# Shaping an antibody against a J domain from Emiliania huxleyi

A histidine stands out in this binding site: it begins the histidine-proline-aspartate motif characteristic of J domains, and sits in a loop between helices rich in lysine. The target is a J domain-containing protein from Emiliania huxleyi, possibly just one domain of it, and the binder is an antibody Fv.

Target sequence: YYDMMEVAPTAPYAEIKKGYKRMSLKVHPDKVMERADVDEDEASEAFRALKAAYDVLNDSQLRDVYDKFG

Starting design: VH: EVQLQQSGAELVKPGASVKLSCTASGFTLSDGFVHWVKQRPEQGLEWIGRIVPRKGKTRYDPKFQGKATITADTSSNSAYLQVSSLTSEDTAVYYCARENPLSPDENYWGQGTSVTVSS VL: DIQMTQTTSSLSASLGDRVTISCRASQDIQIFLNWYQQKPDGTVKLLIYYTDDLKSGVPSRFSGSGSGTDYSLTISNLEQEDVATYFCQQSLSPPYTFGGGTKLEIK

Predicted structure:
Amino acid sequence: YYDMMEVAPTAPYAEIKKGYKRMSLKVHPDKVMERADVDEDEASEAFRALKAAYDVLNDSQLRDVYDKFG
Amino acid sequence: EVQLQQSGAELVKPGASVKLSCTASGFTLSDGFVHWVKQRPEQGLEWIGRIVPRKGKTRYDPKFQGKATITADTSSNSAYLQVSSLTSEDTAVYYCARENPLSPDENYWGQGTSVTVSS
Amino acid sequence: DIQMTQTTSSLSASLGDRVTISCRASQDIQIFLNWYQQKPDGTVKLLIYYTDDLKSGVPSRFSGSGSGTDYSLTISNLEQEDVATYFCQQSLSPPYTFGGGTKLEIK
């Protein structure tokens, strides 16, 4: 999950949020100009995966569980 | 100086069409998106659609599909909104707005164009 | 379509006050929320993008917050120039819908 946002595993929540915003721009199916020929299902899948990772890392309880068990 | 300059006010008859323009200066329109937004008198803002000027690719709110047509001409650094089959419901101020998804701080709105549909 | 609701259509406050304008989405918009200011002359400007990122040139007395479905704009130390209507807009998925607006007046 940390790799998906290009942040350190020790990153504070503010850096995780910035990483999420930055990476969302790269995979958002409607906002990426360079990806005009992108498979919409692949882009949507990547975007959903990024959101799922953010939901875990932005929640202190879910993040602690993730750090212990993967 | 960076701006979006919109065409002048329009007084048009029901059943006609109107084509509004939005011209960028101080930046290249093809480096982003152009959105069109409708505001009826004393009402809120309504997203019509957007174009990617570099690719000519559009997306519309379904409510405006077939009513509105968005085009761009990168050689004139301009985008256009055509509204067809005009009715009193189309009387509004129409705004264009630039978005750059890679640099969200680069957001600019035109001054708006008033369209009045009267018989 | 994602519906955006601003339940307060107008509010009145004094110079120097702190006000908060609320915006609610009908579904999770994942922090993809913009705030706009429309001056009485019709001029529209972006204030805040992605919930809490301040557009350059916007005074630091403006701030945004929220997540999921609930978002807010806070204006500290109100000035006369803040007389405007404030709109939220979700930027997650088209159609990129706006809230109904909140008109701010200085009494």

Every structure and every effect on binding described here comes from computation, not experiment. Antibody residues are marked HC (heavy chain) or LC (light chain) and numbered sequentially along each chain; unmarked residues belong to the target. Each trial is compared with the reference, the best design up to that point, which is initially the starting design.

## 1. LC Y50E

Problem: What happens when LC Y50E puts an acid in place of a tyrosine in CDR-L2?

Solution: The variant is predicted to bind better and becomes the reference. Like the tyrosine, the glutamate lies against K21 and L25 and hydrogen bonds to K21 through its backbone. Elsewhere, HC L102 gains contact with K26 and R35. No new salt bridge appears, but a negative charge plausibly suits this lysine-rich helix.

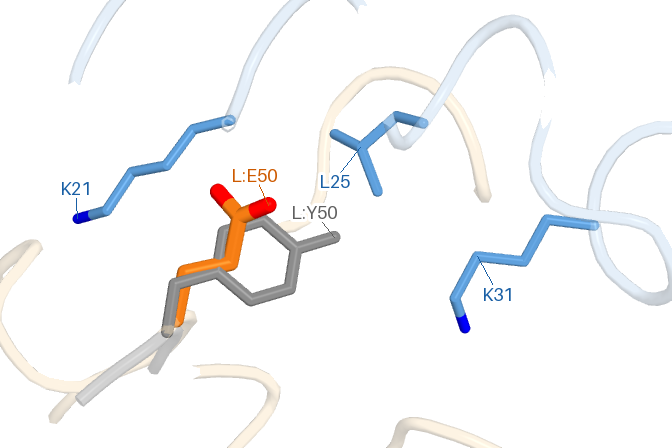
LC Y50E near K21, L25 and K31, with the old side chain gray, the new one orange and target residues blue. In every panel, a dashed line is a polar contact in that particular model; the description keeps to bonds found in a majority of the models.

## 2. LC E50K

Problem: How does the opposite charge, LC E50K, fare at this position?

Solution: Predicted binding is worse, so the glutamate stays. The lysine adds hydrogen bonds to S24 and the K21 backbone but leaves L25, while HC L102 loses K26 and R35. Repulsion from nearby target lysines may outweigh the added bonds.

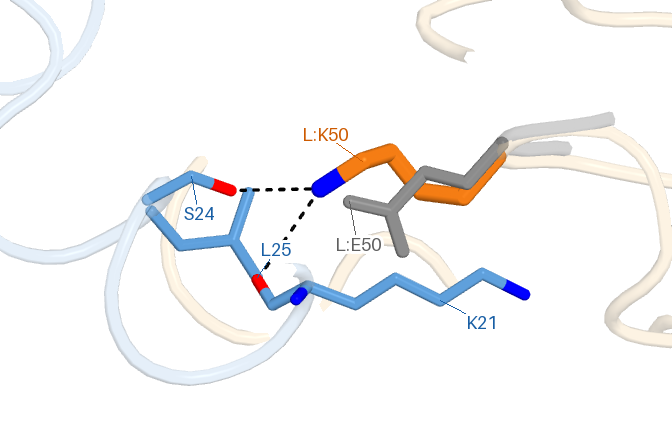
LC E50K beside K21, S24 and L25.

## 3. HC P101Y and LC E50R

Problem: What comes of pairing HC P101Y in CDR-H3 with LC E50R?

Solution: The pair is predicted to bind worse and is dropped. The tyrosine keeps the proline's contact with K31 and reaches L25, bonding to its backbone. The arginine bonds to the K21 backbone but gives up L25, and HC L102 again loses K26 and R35. The result fits a dislike of positive charge at LC 50, though neither replacement is isolated.

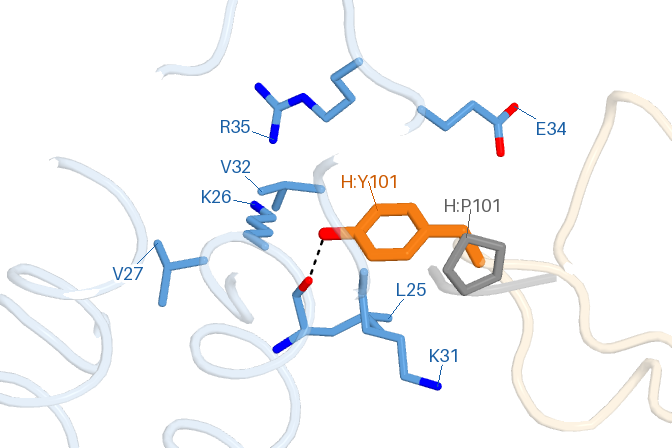
HC P101Y among L25, K26, K31 and E34.

## 4. HC R50K

Problem: Can lysine stand in for arginine in CDR-H2, through HC R50K?

Solution: This variant is expected to bind worse, and the reference stands. The arginine's salt bridge to D30 gives way to a hydrogen bond with the D30 backbone and contact with M33. HC K57 gains a bridge to E40, and HC F33 and HC V52 meet M33, but LC D28 loses K51 and HC L102 loses K26 and R35. Arginine's longer reach and broad charged tip probably suit D30 better.

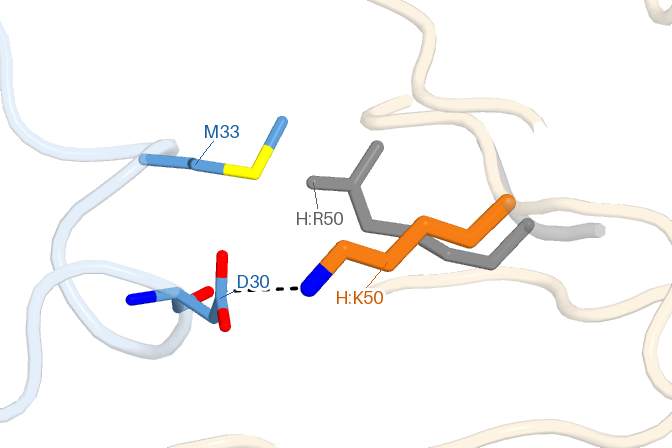
HC R50K next to D30 and M33.

## 5. HC R59Y and LC S91A

Problem: What follows from HC R59Y in CDR-H2 together with LC S91A in CDR-L3?

Solution: Predicted binding is about the same, and neither is kept. The arginine's salt bridges to D30 and E40 vanish, and the tyrosine finds no lasting partner. Serine and alanine alike only graze H28 and K31. The contacts do not explain why losing these bridges costs so little.

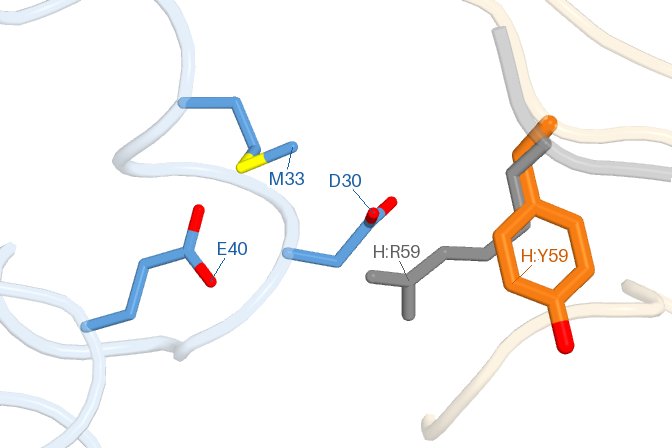
HC R59Y with D30, M33 and E40.

## 6. HC K55E

Problem: Does reversing a CDR-H2 charge with HC K55E matter?

Solution: The prediction is essentially unchanged, so the lysine remains. It rests on M33 and bonds to that residue's backbone, whereas the glutamate merely brushes A36. HC F33 picks up M33 and HC R59 settles against D30, while HC V52 loses E34 and HC L102 loses R35. These shifts may roughly cancel.

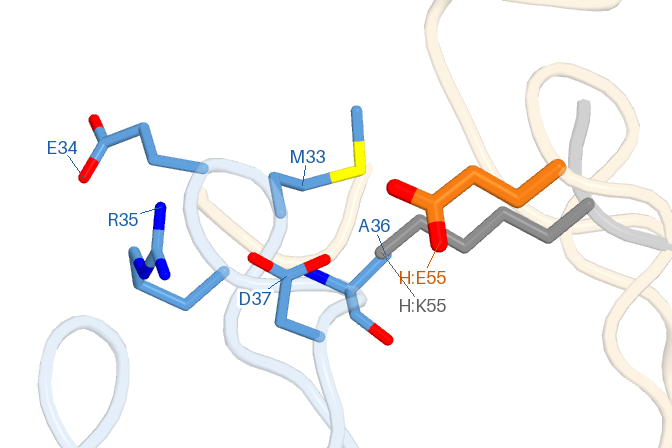
HC K55E near M33, E34, R35 and A36.

## 7. HC N100R and HC P101A

Problem: What do the adjacent CDR-H3 replacements HC N100R and HC P101A do?

Solution: Together they are predicted to bind better, and both enter the reference. The asparagine has no stable target contact, but the arginine forms a salt bridge with E34. The alanine stays against K31 and adds a backbone hydrogen bond to E34, plausibly using the amide hydrogen that proline lacks. HC V52 shifts from E34 to M33, which HC F33 also contacts. Engaging E34 probably helps, but the credit belongs to the pair.

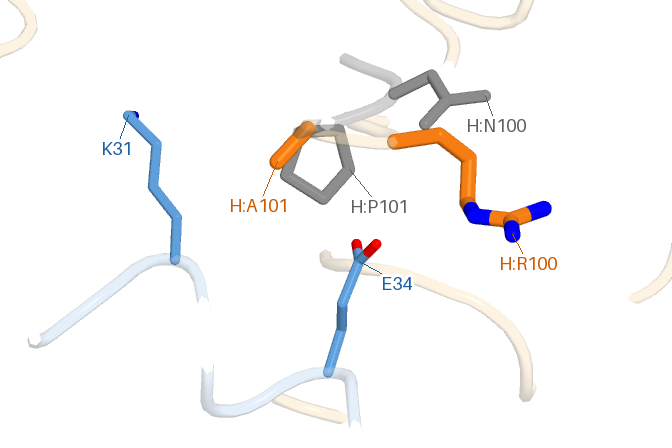
HC N100R and HC P101A beside K31 and E34.

## 8. HC L102H

Problem: How does CDR-H3 respond to HC L102H?

Solution: The design is predicted to bind far worse, and the leucine is retained. Leucine lies against both L25 and K26, while histidine reaches only L25. A polar ring is probably a poor match for the greasy surface formed by a leucine and a lysine's carbon chain.

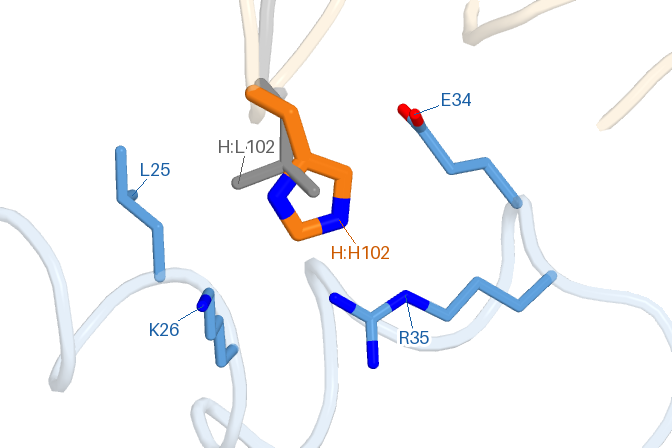
HC L102H with L25, K26, E34 and R35.

## 9. HC E99Y and LC Y96S

Problem: What if HC E99Y in CDR-H3 is combined with LC Y96S in CDR-L3?

Solution: Far worse binding is predicted, and both are discarded. In the reference, HC E99 forms a salt bridge with K31 and LC Y96 hydrogen bonds to D30. The variant cannot be placed reliably on the target, so its contacts are unknown. Removing partners of two adjacent charged residues may undo the central anchor, though either replacement could be responsible.

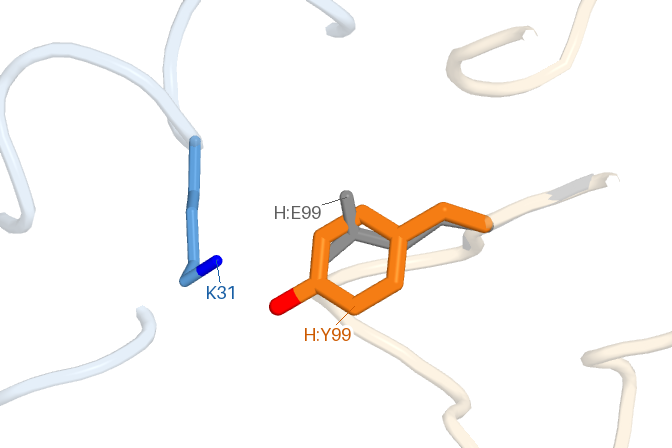
HC E99Y near K31, with the variant laid onto the earlier design's pose.

## 10. LC L92N

Problem: What is the effect of a polar side chain in CDR-L3, with LC L92N?

Solution: The computed outcome is worse binding, so the reference holds. The backbone hydrogen bond to H28 survives, but the leucine's contact with F47 is lost. That aromatic ring appears to favor a nonpolar neighbor.

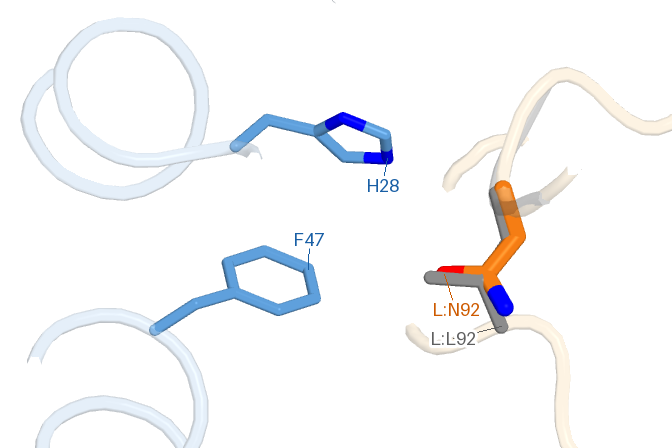
LC L92N beside H28 and F47.

## 11. LC Q30D

Problem: What does an added acid in CDR-L1, LC Q30D, change?

Solution: Predicted binding stays about level, and the glutamine is kept. Glutamine rests on K51; aspartate does too, adding a salt bridge to it along with packing and a hydrogen bond at Y20. However, LC D28 loses its own bridge to K51, so the lysine seems mostly to have changed partners.

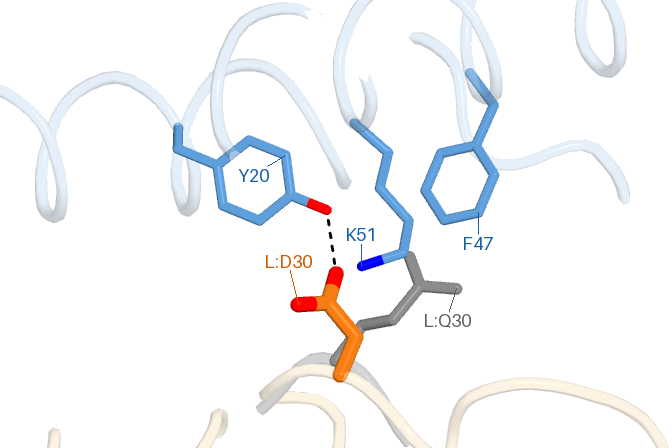
LC Q30D with Y20, F47 and K51.

## 12. LC I31Y

Problem: How does an aromatic ring fare one position along, with LC I31Y?

Solution: This design is predicted to bind far better and becomes the reference. Isoleucine touches Y20 and K21. Tyrosine keeps both, extends to K17 and Y54, and hydrogen bonds to Y54. Its ring probably fills the space among target tyrosines and lysine chains, while its hydroxyl finds a polar partner.

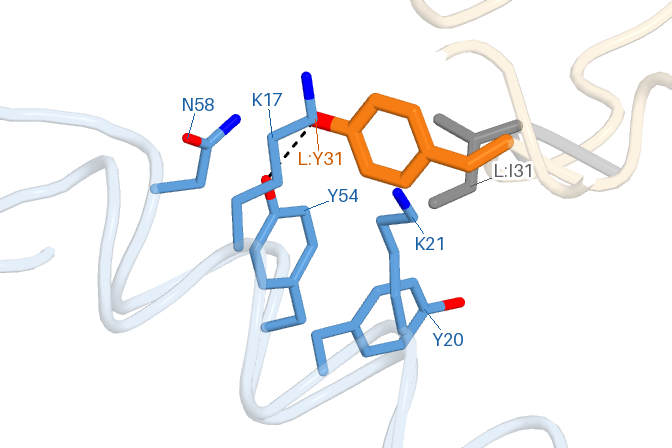
LC I31Y among K17, Y20, K21 and Y54.

## 13. HC L102F and LC Y31N

Problem: What results from combining HC L102F with LC Y31N?

Solution: The combination is expected to bind far worse and is set aside. The phenylalanine keeps L25 and K26 and spreads to K31, V32, E34 and R35. The asparagine, in contrast, only skims K17 and Y20, abandoning K21 and Y54. HC R59 also loses its bridges to D30 and E40. Given trial 12, removing the tyrosine is a likely cause, but the phenylalanine's own effect is unresolved.

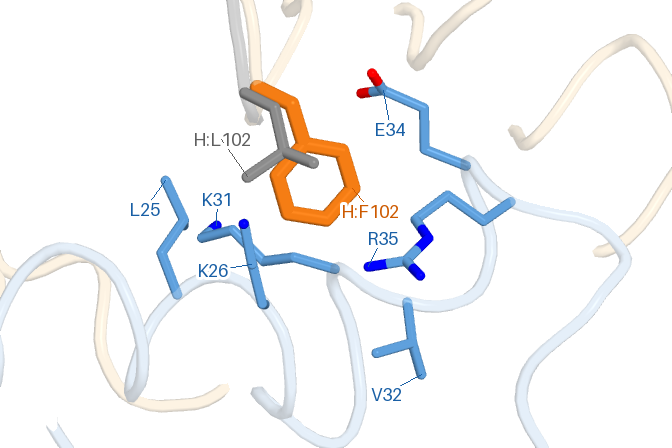
HC L102F amid L25, K26, K31, V32, E34 and R35.

## 14. LC L92W

Problem: How does a large aromatic side chain, LC L92W, compare with leucine in CDR-L3?

Solution: It is predicted to bind worse, so leucine stays. Tryptophan preserves the backbone bond to H28 and the contact with F47, and also leans on H28. However, LC F32 loses F47 while gaining L25, and LC D28 loses its bridge to K51. The bulky ring may displace its neighbors.

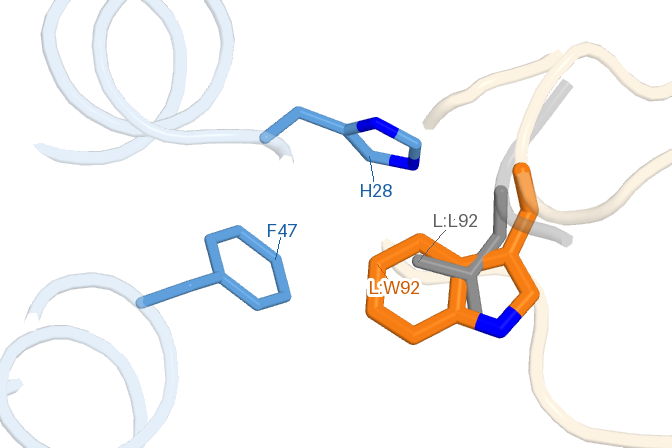
LC L92W against H28 and F47.

## 15. HC K57Y

Problem: What does trading a charge for a ring in CDR-H2, with HC K57Y, do?

Solution: Predicted binding is much the same, and the reference is unchanged. Both side chains lie against M33, suggesting that a lysine's carbon chain and an aromatic ring serve about equally here.

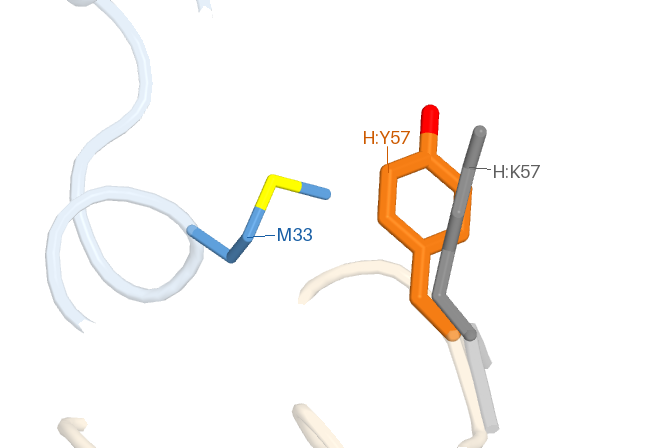
HC K57Y next to M33.

## 16. LC F32P

Problem: What happens when LC F32P places a proline in CDR-L1?

Solution: The variant is predicted to bind far worse and is not kept. Phenylalanine fits among S24, H28, K31 and F47, whereas proline holds no lasting contact. LC Q30 also loses Y20 and K51, and LC S91 its backbone bond to K31. Proline probably leaves a cavity and may distort the loop.

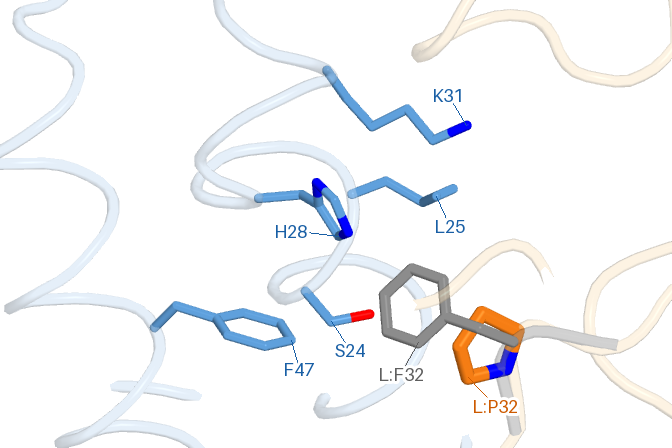
LC F32P with S24, L25, H28, K31 and F47.

## The best design

The reference from trial 12 is the best overall, carrying LC Y50E, HC N100R, HC P101A and LC I31Y. It is predicted to bind far better than the starting design, with a confidently modelled interface.

Final design: VH: EVQLQQSGAELVKPGASVKLSCTASGFTLSDGFVHWVKQRPEQGLEWIGRIVPRKGKTRYDPKFQGKATITADTSSNSAYLQVSSLTSEDTAVYYCARERALSPDENYWGQGTSVTVSS VL: DIQMTQTTSSLSASLGDRVTISCRASQDIQYFLNWYQQKPDGTVKLLIYETDDLKSGVPSRFSGSGSGTDYSLTISNLEQEDVATYFCQQSLSPPYTFGGGTKLEIK

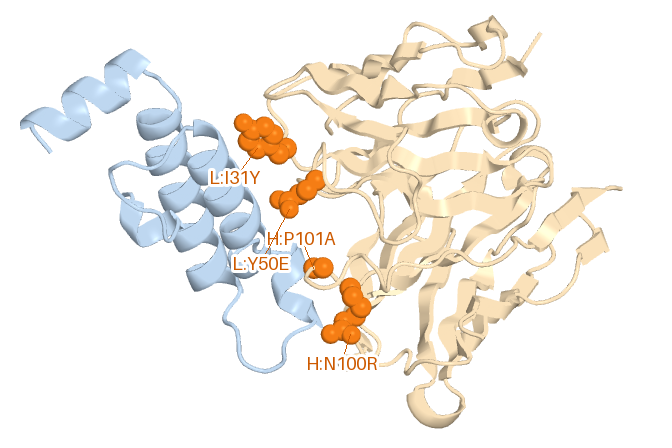
The whole final complex, with the target pale blue, the binder pale orange and side chains that differ from the start as orange spheres.

## What this target wants

The predictions favor well-fitted rings in CDR-L1: tyrosine at LC 31, reaching K17, Y20, K21 and Y54, and phenylalanine at LC 32, between H28 and F47. They favor leucine at LC 92 for F47 and at HC 102 for L25 and K26.

Charge is best matched locally. Glutamate is preferred at LC 50, near K21, and arginine at HC 50, against D30. HC R100 with HC A101 engages E34, while HC E99 and LC Y96 are worth preserving together for K31 and D30. HC 55, HC 57, HC 59, LC 30 and LC 91 appear more tolerant, at least of the replacements tried.

The predictions argue against positive charge at LC 50, lysine at HC 50, histidine at HC 102, proline at LC 32, and either asparagine or tryptophan at LC 92. They also give little reason to add a contact that merely displaces a neighbor's.